Client: The target is a bacterial CBS domain-containing protein.

Target sequence: MTRSVRSLLRRPVVAVESTATLADADAALRSDGLEAVAVVRDGRLVGLVTADDLVAARPSAATTLSIGEINGALATIPIQSIMRRDIATIAPDTPIAEAARLLRDGSGPLAVLEGGDLVGLVGTADLLPELEQPEPF

Starting minibinder: MKKKIENREEYKKEYEEYKKEAYSLMRRIKKISKKIYRVAIEEKKADSGSEEFKDLVKERRELDKELLEILYDFIELKERA

The predicted pose of the binder on its target:
Amino acid sequence: MTRSVRSLLRRPVVAVESTATLADADAALRSDGLEAVAVVRDGRLVGLVTADDLVAARPSAATTLSIGEINGALATIPIQSIMRRDIATIAPDTPIAEAARLLRDGSGPLAVLEGGDLVGLVGTADLLPELEQPEPF
Amino acid sequence: MKKKIENREEYKKEYEEYKKEAYSLMRRIKKISKKIYRVAIEEKKADSGSEEFKDLVKERRELDKELLEILYDFIELKERA
């Protein structure tokens, strides 16, 4: 594959401040096309949050909380308490094949930095359009 | 001339096996893509506090694992071509 990660970047990066709550992360993830949301402090990437992280942070199923009580709990939990801090980074000119290998090896979601600026996030599902290319034998 | 004929037949057999693997992989990609897009749509509609949301996120995690297996097979096949 000769195409680069830049071809996968379709939208502006959505980020939340490190002072945000899980409810803020949830709202951001529900934006169109997001699989992860970046956490920033002073304009710098400091963490990542996925929907899987939100589920893991919910009160245990052993409690009989209502939907509203669960959502209320998410609004009180600081994002810093659960965010991933070890973030794999790549450049926009990284070949898609290399990004795929990193994701296969468990490094995702990948942060895309250009000149130190966060310009995108790449998760496994973001590779689907590349895999769906019609390619005759 | 017999040696060339045998090498040609072996080459044809390898190419047919490659095509068979490529078709199988393409069907797997199409199938997993439909599942992932469906789950993503349902996940966005479900209330974050619901058991529905929790179950959908879990389903997507399993689909992502399957997609990663497909990615590995795809890369391996392309490198052989």

Consultant: Every structure and binding effect discussed here is computed, and nothing has been measured.

Client: What does Leu68Ile do to the binder?

Consultant: Predicted binding is improved. On the binder's second helix, Leu68 packs against the target's Leu103 and Thr124. Isoleucine keeps Thr124 and trades Leu103 for Arg104, which also gains a salt bridge from binder Glu69. Branching closer to the backbone may suit this surface while keeping the side chain hydrophobic. The replacement is carried forward.

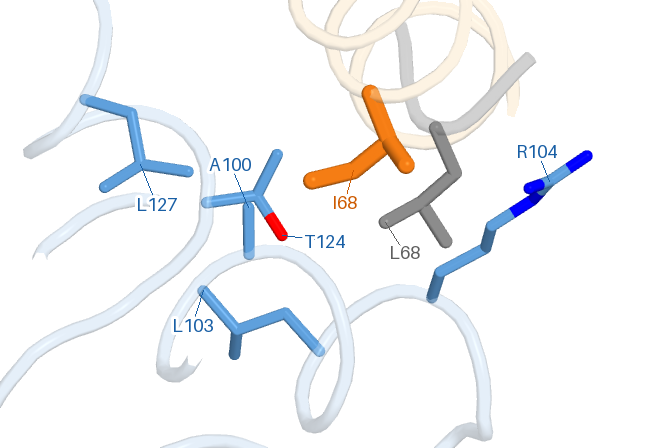
Leu68Ile near target Leu103, Arg104 and Thr124, with the old side chain gray, the new one orange and target residues blue. Here and below, any dashes link polar atoms that lie close in one sampled model; the text goes by what most predictions agree on, which may be fewer bonds.

Client: And Tyr72Trp, one turn along that helix?

Consultant: That brings a predicted loss against the best design so far. Both rings rest on the target's Arg101 and Arg104, but only tyrosine also hydrogen-bonds to the Arg101 backbone. Its hydroxyl probably supplies something the larger ring cannot, so Tyr72 stays.

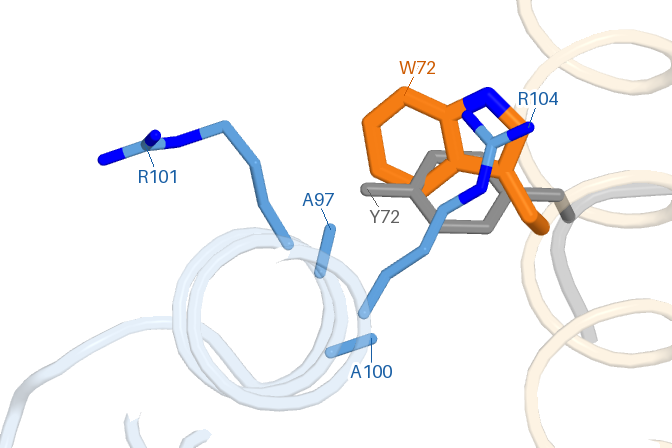
Tyr72Trp beside target Arg101 and Arg104.

Client: How does Phe74Tyr fare?

Consultant: Predicted binding is essentially unchanged. Phe74, on the second helix, touches the target's Leu131, Pro136 and Phe137, while tyrosine retains only Leu131. The other two contacts may matter little here. Phenylalanine remains.

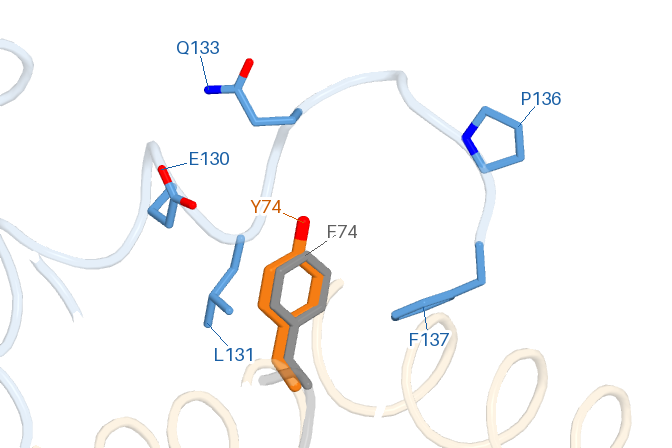
Phe74Tyr with target Leu131, Pro136 and Phe137.

Client: What about Arg60Leu?

Consultant: It gives a predicted gain and joins the best design so far. Arg60, on the second helix, only grazes the target's Glu35 and Ala51, and leucine has no lasting contact at all. Elsewhere, binder Tyr18 picks up target Pro134 and Pro136, and binder Met26 meets target Leu131 as binder Leu71 leaves it. The benefit may be indirect, since the contacts at position 60 do not explain it.

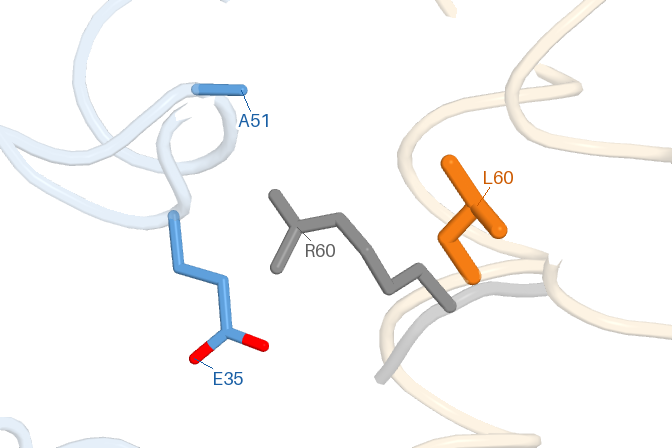
Arg60Leu near target Glu35 and Ala51.

Client: What happens with Phe74Leu?

Consultant: Predicted binding is reduced, so this replacement is dropped. Phenylalanine now packs on the target's Glu130 and Leu131, whereas leucine holds only Glu130. The binder shifts, and its Tyr18 and Met26 lose their recent contacts. Since tyrosine is tolerated, an aromatic ring seems better able to reach Leu131.

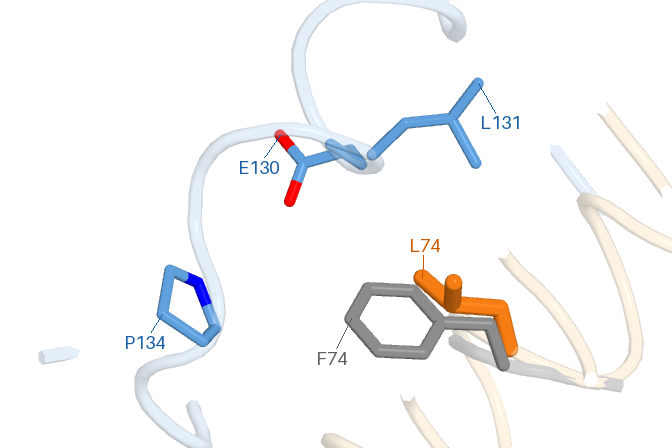
Phe74Leu beside target Glu130 and Leu131.

Client: What does Ser48Glu do in the loop between the helices?

Consultant: The predicted loss is large. Serine hydrogen-bonds to the target's Asp26, but glutamate merely brushes target Ala56 and Arg58 as the binder moves. A longer, negatively charged side chain is probably a poor neighbor for an aspartate. Ser48 is retained.

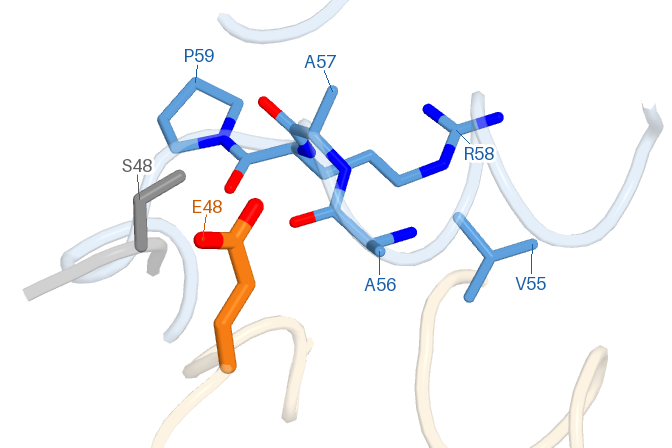
Ser48Glu near target Ala56 and Arg58, with the earlier binder superimposed on the new position.

Client: And Met26Lys, on the first helix?

Consultant: Here predicted binding is improved. Methionine packs against the target's Leu131 and Pro134. Lysine still lies on Leu131, and adds a hydrogen bond to its backbone and a salt bridge to target Glu135. A long carbon chain with a positive tip appears well matched to this mix of hydrophobic and acidic groups. Binder Tyr15 and Tyr18 also settle against target Phe137. Lys26 is carried forward.

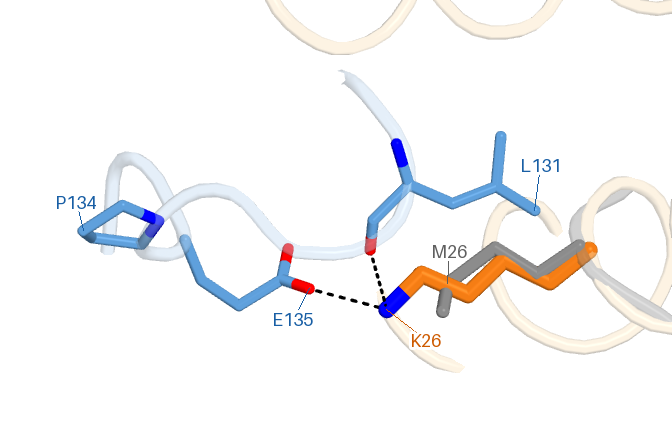
Met26Lys with target Leu131, Pro134 and Glu135.

Client: With that lysine present, what does Phe74Tyr do?

Consultant: It again leaves predicted binding about level. Either ring packs on the target's Leu131, and tyrosine adds a hydrogen bond to target Glu135. Meanwhile, binder Lys44 loses a backbone bond to target Arg30. With no net benefit, Phe74 stays.

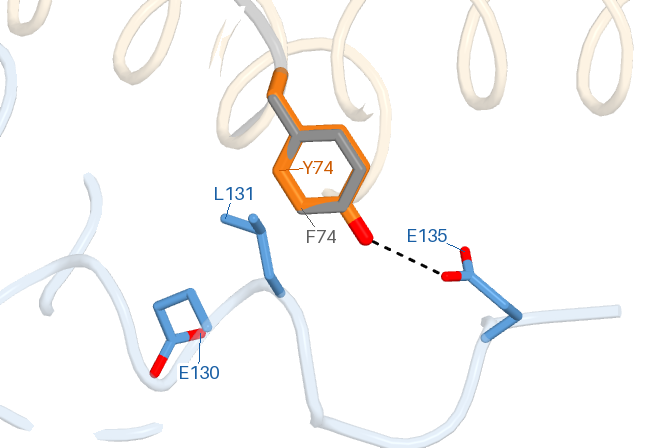
Phe74Tyr beside target Leu131 and Glu135.

Client: How about Gly49Leu in the loop?

Consultant: Predicted binding is sharply reduced. The glycine backbone hydrogen-bonds to the target's Arg58 and Asn71, while leucine makes no stable contact and the binder is displaced. Glycine allows close approach and unusual backbone angles, either of which this loop may need. It is kept.

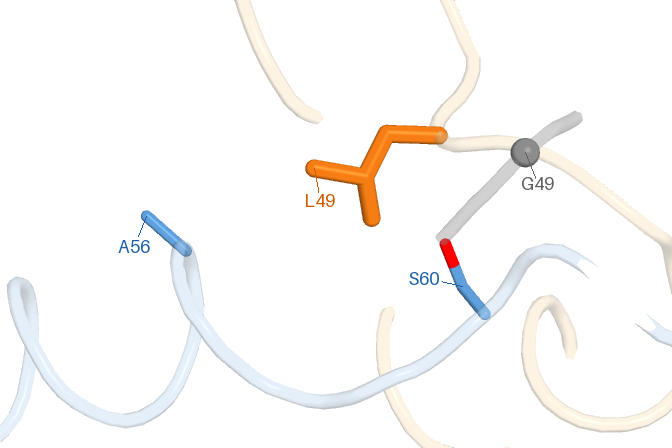
Gly49Leu near target Ala56 and Ser60, with the earlier binder superimposed on the new position.

Client: What comes of Glu14Ala?

Consultant: There is no clear change in predicted binding. Both glutamate and alanine at this first-helix position only skim the target's Phe137, so the side chain probably contributes little. Glu14 remains.

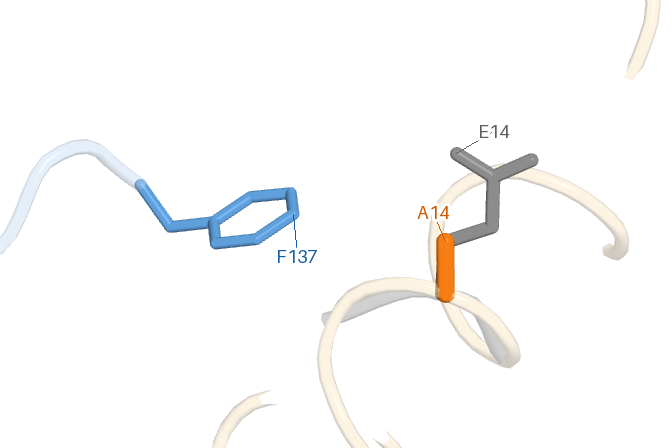
Glu14Ala near target Phe137.

Client: And the binder's Lys30Arg?

Consultant: Predicted binding holds steady. Lysine, on the first helix, packs against the target's Leu131. Arginine does the same and adds a salt bridge to target Glu132. Exposed charge pairs often yield little because water competes for both partners, which may apply here. The replacement is not adopted.

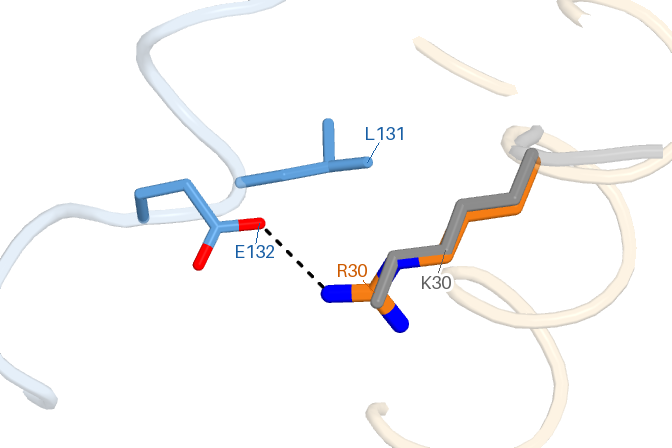
Binder Lys30Arg with target Leu131 and Glu132.

Client: What is the effect of Glu69Asn?

Consultant: Predicted binding is much the same. Glutamate, on the second helix, packs against the target's Arg104 and forms a salt bridge with it, while asparagine offers a hydrogen bond instead. The charge seems dispensable, though the best design so far keeps Glu69.

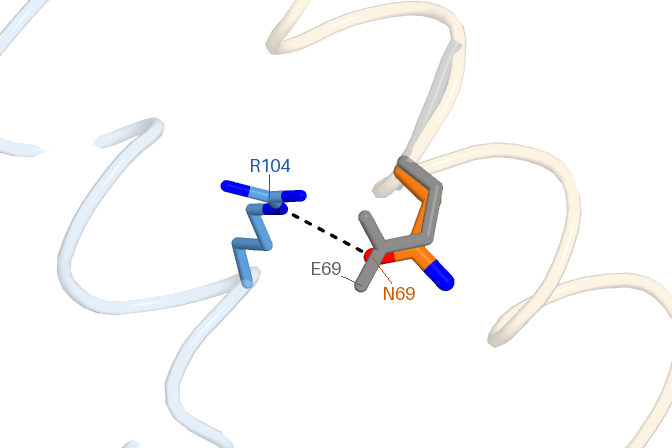
Glu69Asn beside target Arg104.

Client: What about Glu43Asp, near the end of the first helix?

Consultant: A large predicted loss follows, and glutamate stays. Glu43 hydrogen-bonds through its backbone to the target's Arg30. Aspartate loses that bond and scarcely reaches target Ile67 as the binder shifts. The charge is the same, so the cause may be aspartate's shorter side chain or weaker preference for helices, which could disturb the backbone leading into the loop.

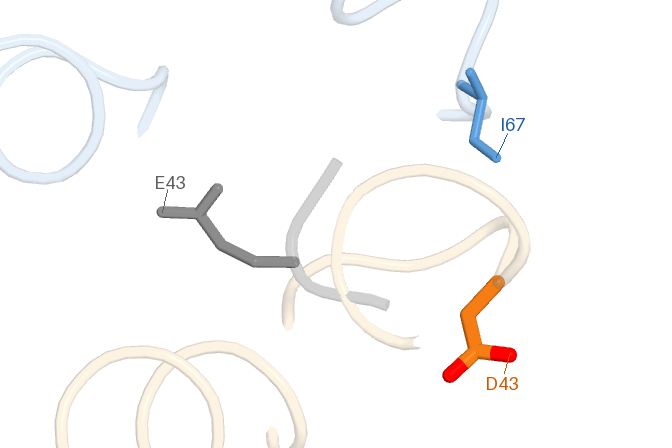
Glu43Asp near target Ile67, with the earlier binder superimposed on the new position.

Client: How does Met1Ile fare?

Consultant: It makes no appreciable difference to predicted binding. Neither residue at the start of the binder stays in contact with the target. Binder Glu69 loses its salt bridge to target Arg104, again without evident cost. Met1 is retained.

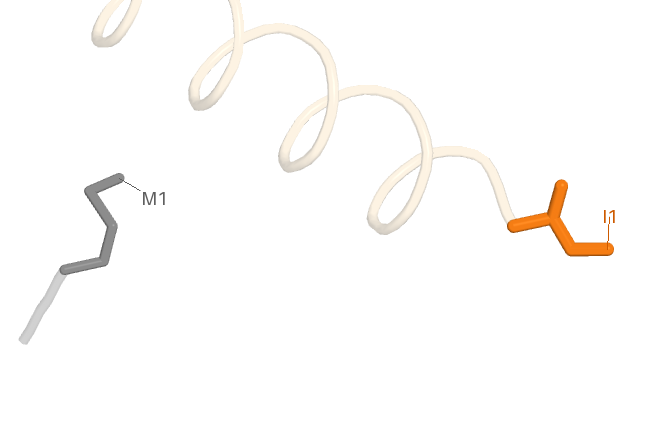
Met1Ile with the earlier binder superimposed and no target residue close enough to draw.

Client: And Ile68Gly?

Consultant: Predicted binding is greatly reduced. In the best design so far, isoleucine packs against the target's Leu103, Arg104 and Thr124. Glycine hardly touches the last two, and the binder moves. Removing the side chain probably leaves a gap in the interface and may also loosen the helix. Ile68 stays.

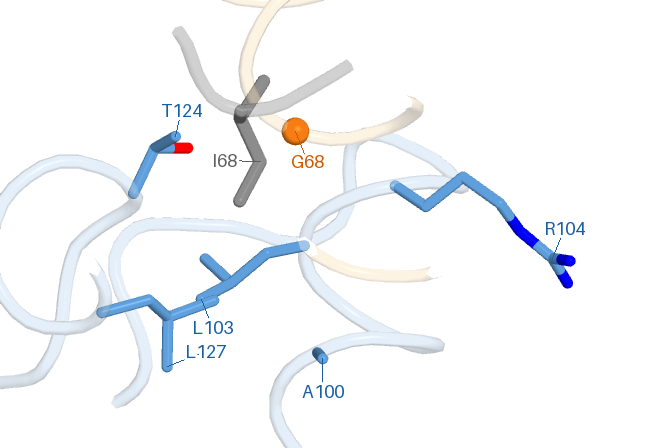
Ile68Gly with target Leu103, Arg104 and Thr124.

Client: What does Ile29Ala do?

Consultant: The design shows neither a predicted gain nor a loss. Alanine on the first helix still touches the target's Leu131, as isoleucine does. Binder Ser33 and Leu67 gain packing on target Leu128, which may make up for the smaller side chain. Ile29 remains.

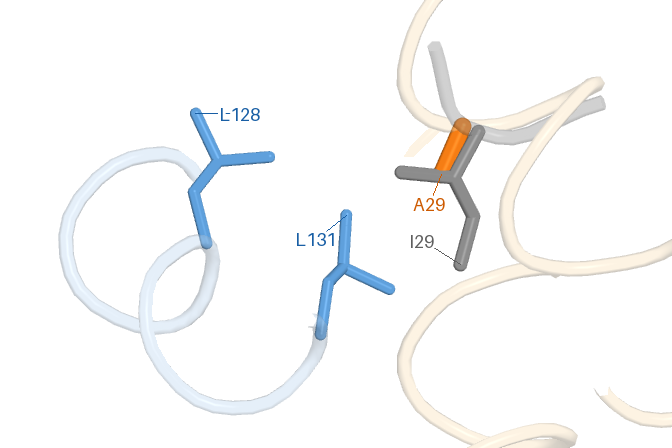
Ile29Ala beside target Leu128 and Leu131.

Client: What happens with Glu43Asn?

Consultant: It causes a steep predicted loss and is set aside. The backbone bond to the target's Arg30 disappears, asparagine finds no regular partner, and the shifted binder loses Tyr18's packing on the target's tail. Asparagine and aspartate are both short and less favorable in helices than glutamate, so backbone shape could explain both results, although the contacts do not establish that.

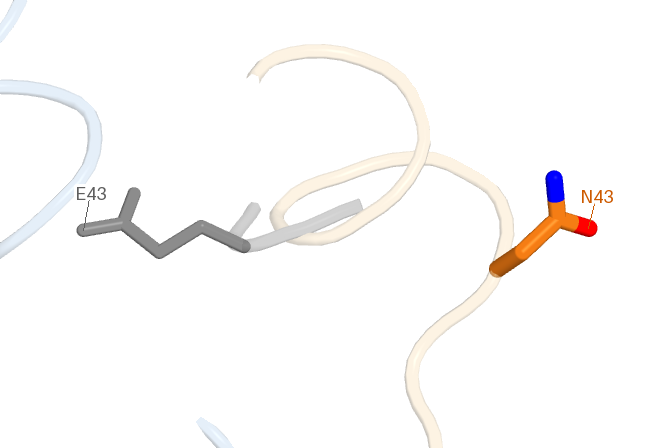
Glu43Asn with the earlier binder superimposed and no target residue close enough to draw.

Client: And Glu69Gln?

Consultant: Predicted binding is effectively unchanged. Glutamine keeps glutamate's packing on the target's Arg104 without the salt bridge. As with asparagine, a neutral polar side chain seems sufficient. Glu69 is kept.

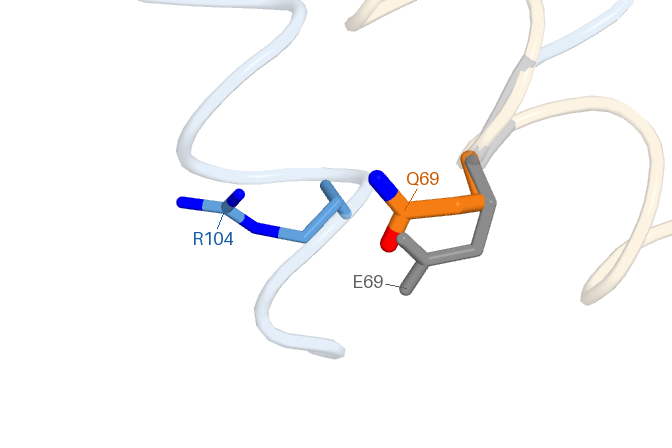
Glu69Gln beside target Arg104.

Client: Which design is best overall?

Consultant: The one carrying Met26Lys/Arg60Leu/Leu68Ile. Its predicted binding is greatly improved over the start, and its interface is modelled with confidence.

Final sequence: MKKKIENREEYKKEYEEYKKEAYSLKRRIKKISKKIYRVAIEEKKADSGSEEFKDLVKELRELDKELIEILYDFIELKERA

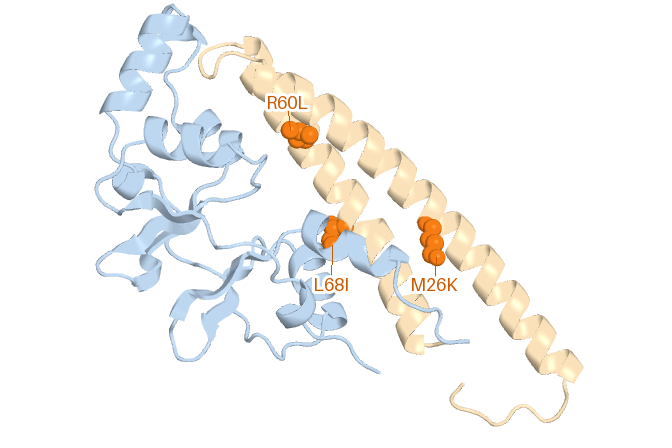
The whole final complex, with the target pale blue, the binder pale orange and side chains that differ from the start as orange spheres.

Client: What does this target want from a binder?

Consultant: The predictions favor a binder that preserves the end of its first helix and the following loop. That means Glu43 for the backbone bond to target Arg30, a small hydrogen-bonding Ser48 facing target Asp26, and Gly49 against target Arg58 and Asn71.

Along the second helix, they favor hydrophobic Ile68 on target Leu103, Arg104 and Thr124, Tyr72 by target Arg101, and an aromatic ring at position 74 on target Leu131. Leucine is preferred to arginine at position 60, for unclear reasons. Binder Phe53, Val57 and Arg61 also engage the target around Asp52 and Val55, though their preferences are untested. On the first helix, the long, positive Lys26 suits target Leu131 and Glu135, while Tyr11, Tyr15 and Tyr18 pack on target Phe137.

Binder positions 1, 14, 29, 30 and 69 tolerate the replacements tried, and an extra polar contact does not ensure a predicted gain. The predictions argue most strongly against aspartate or asparagine at 43, glutamate at 48, leucine at 49 and glycine at 68, and also against tryptophan at 72 and leucine at 74.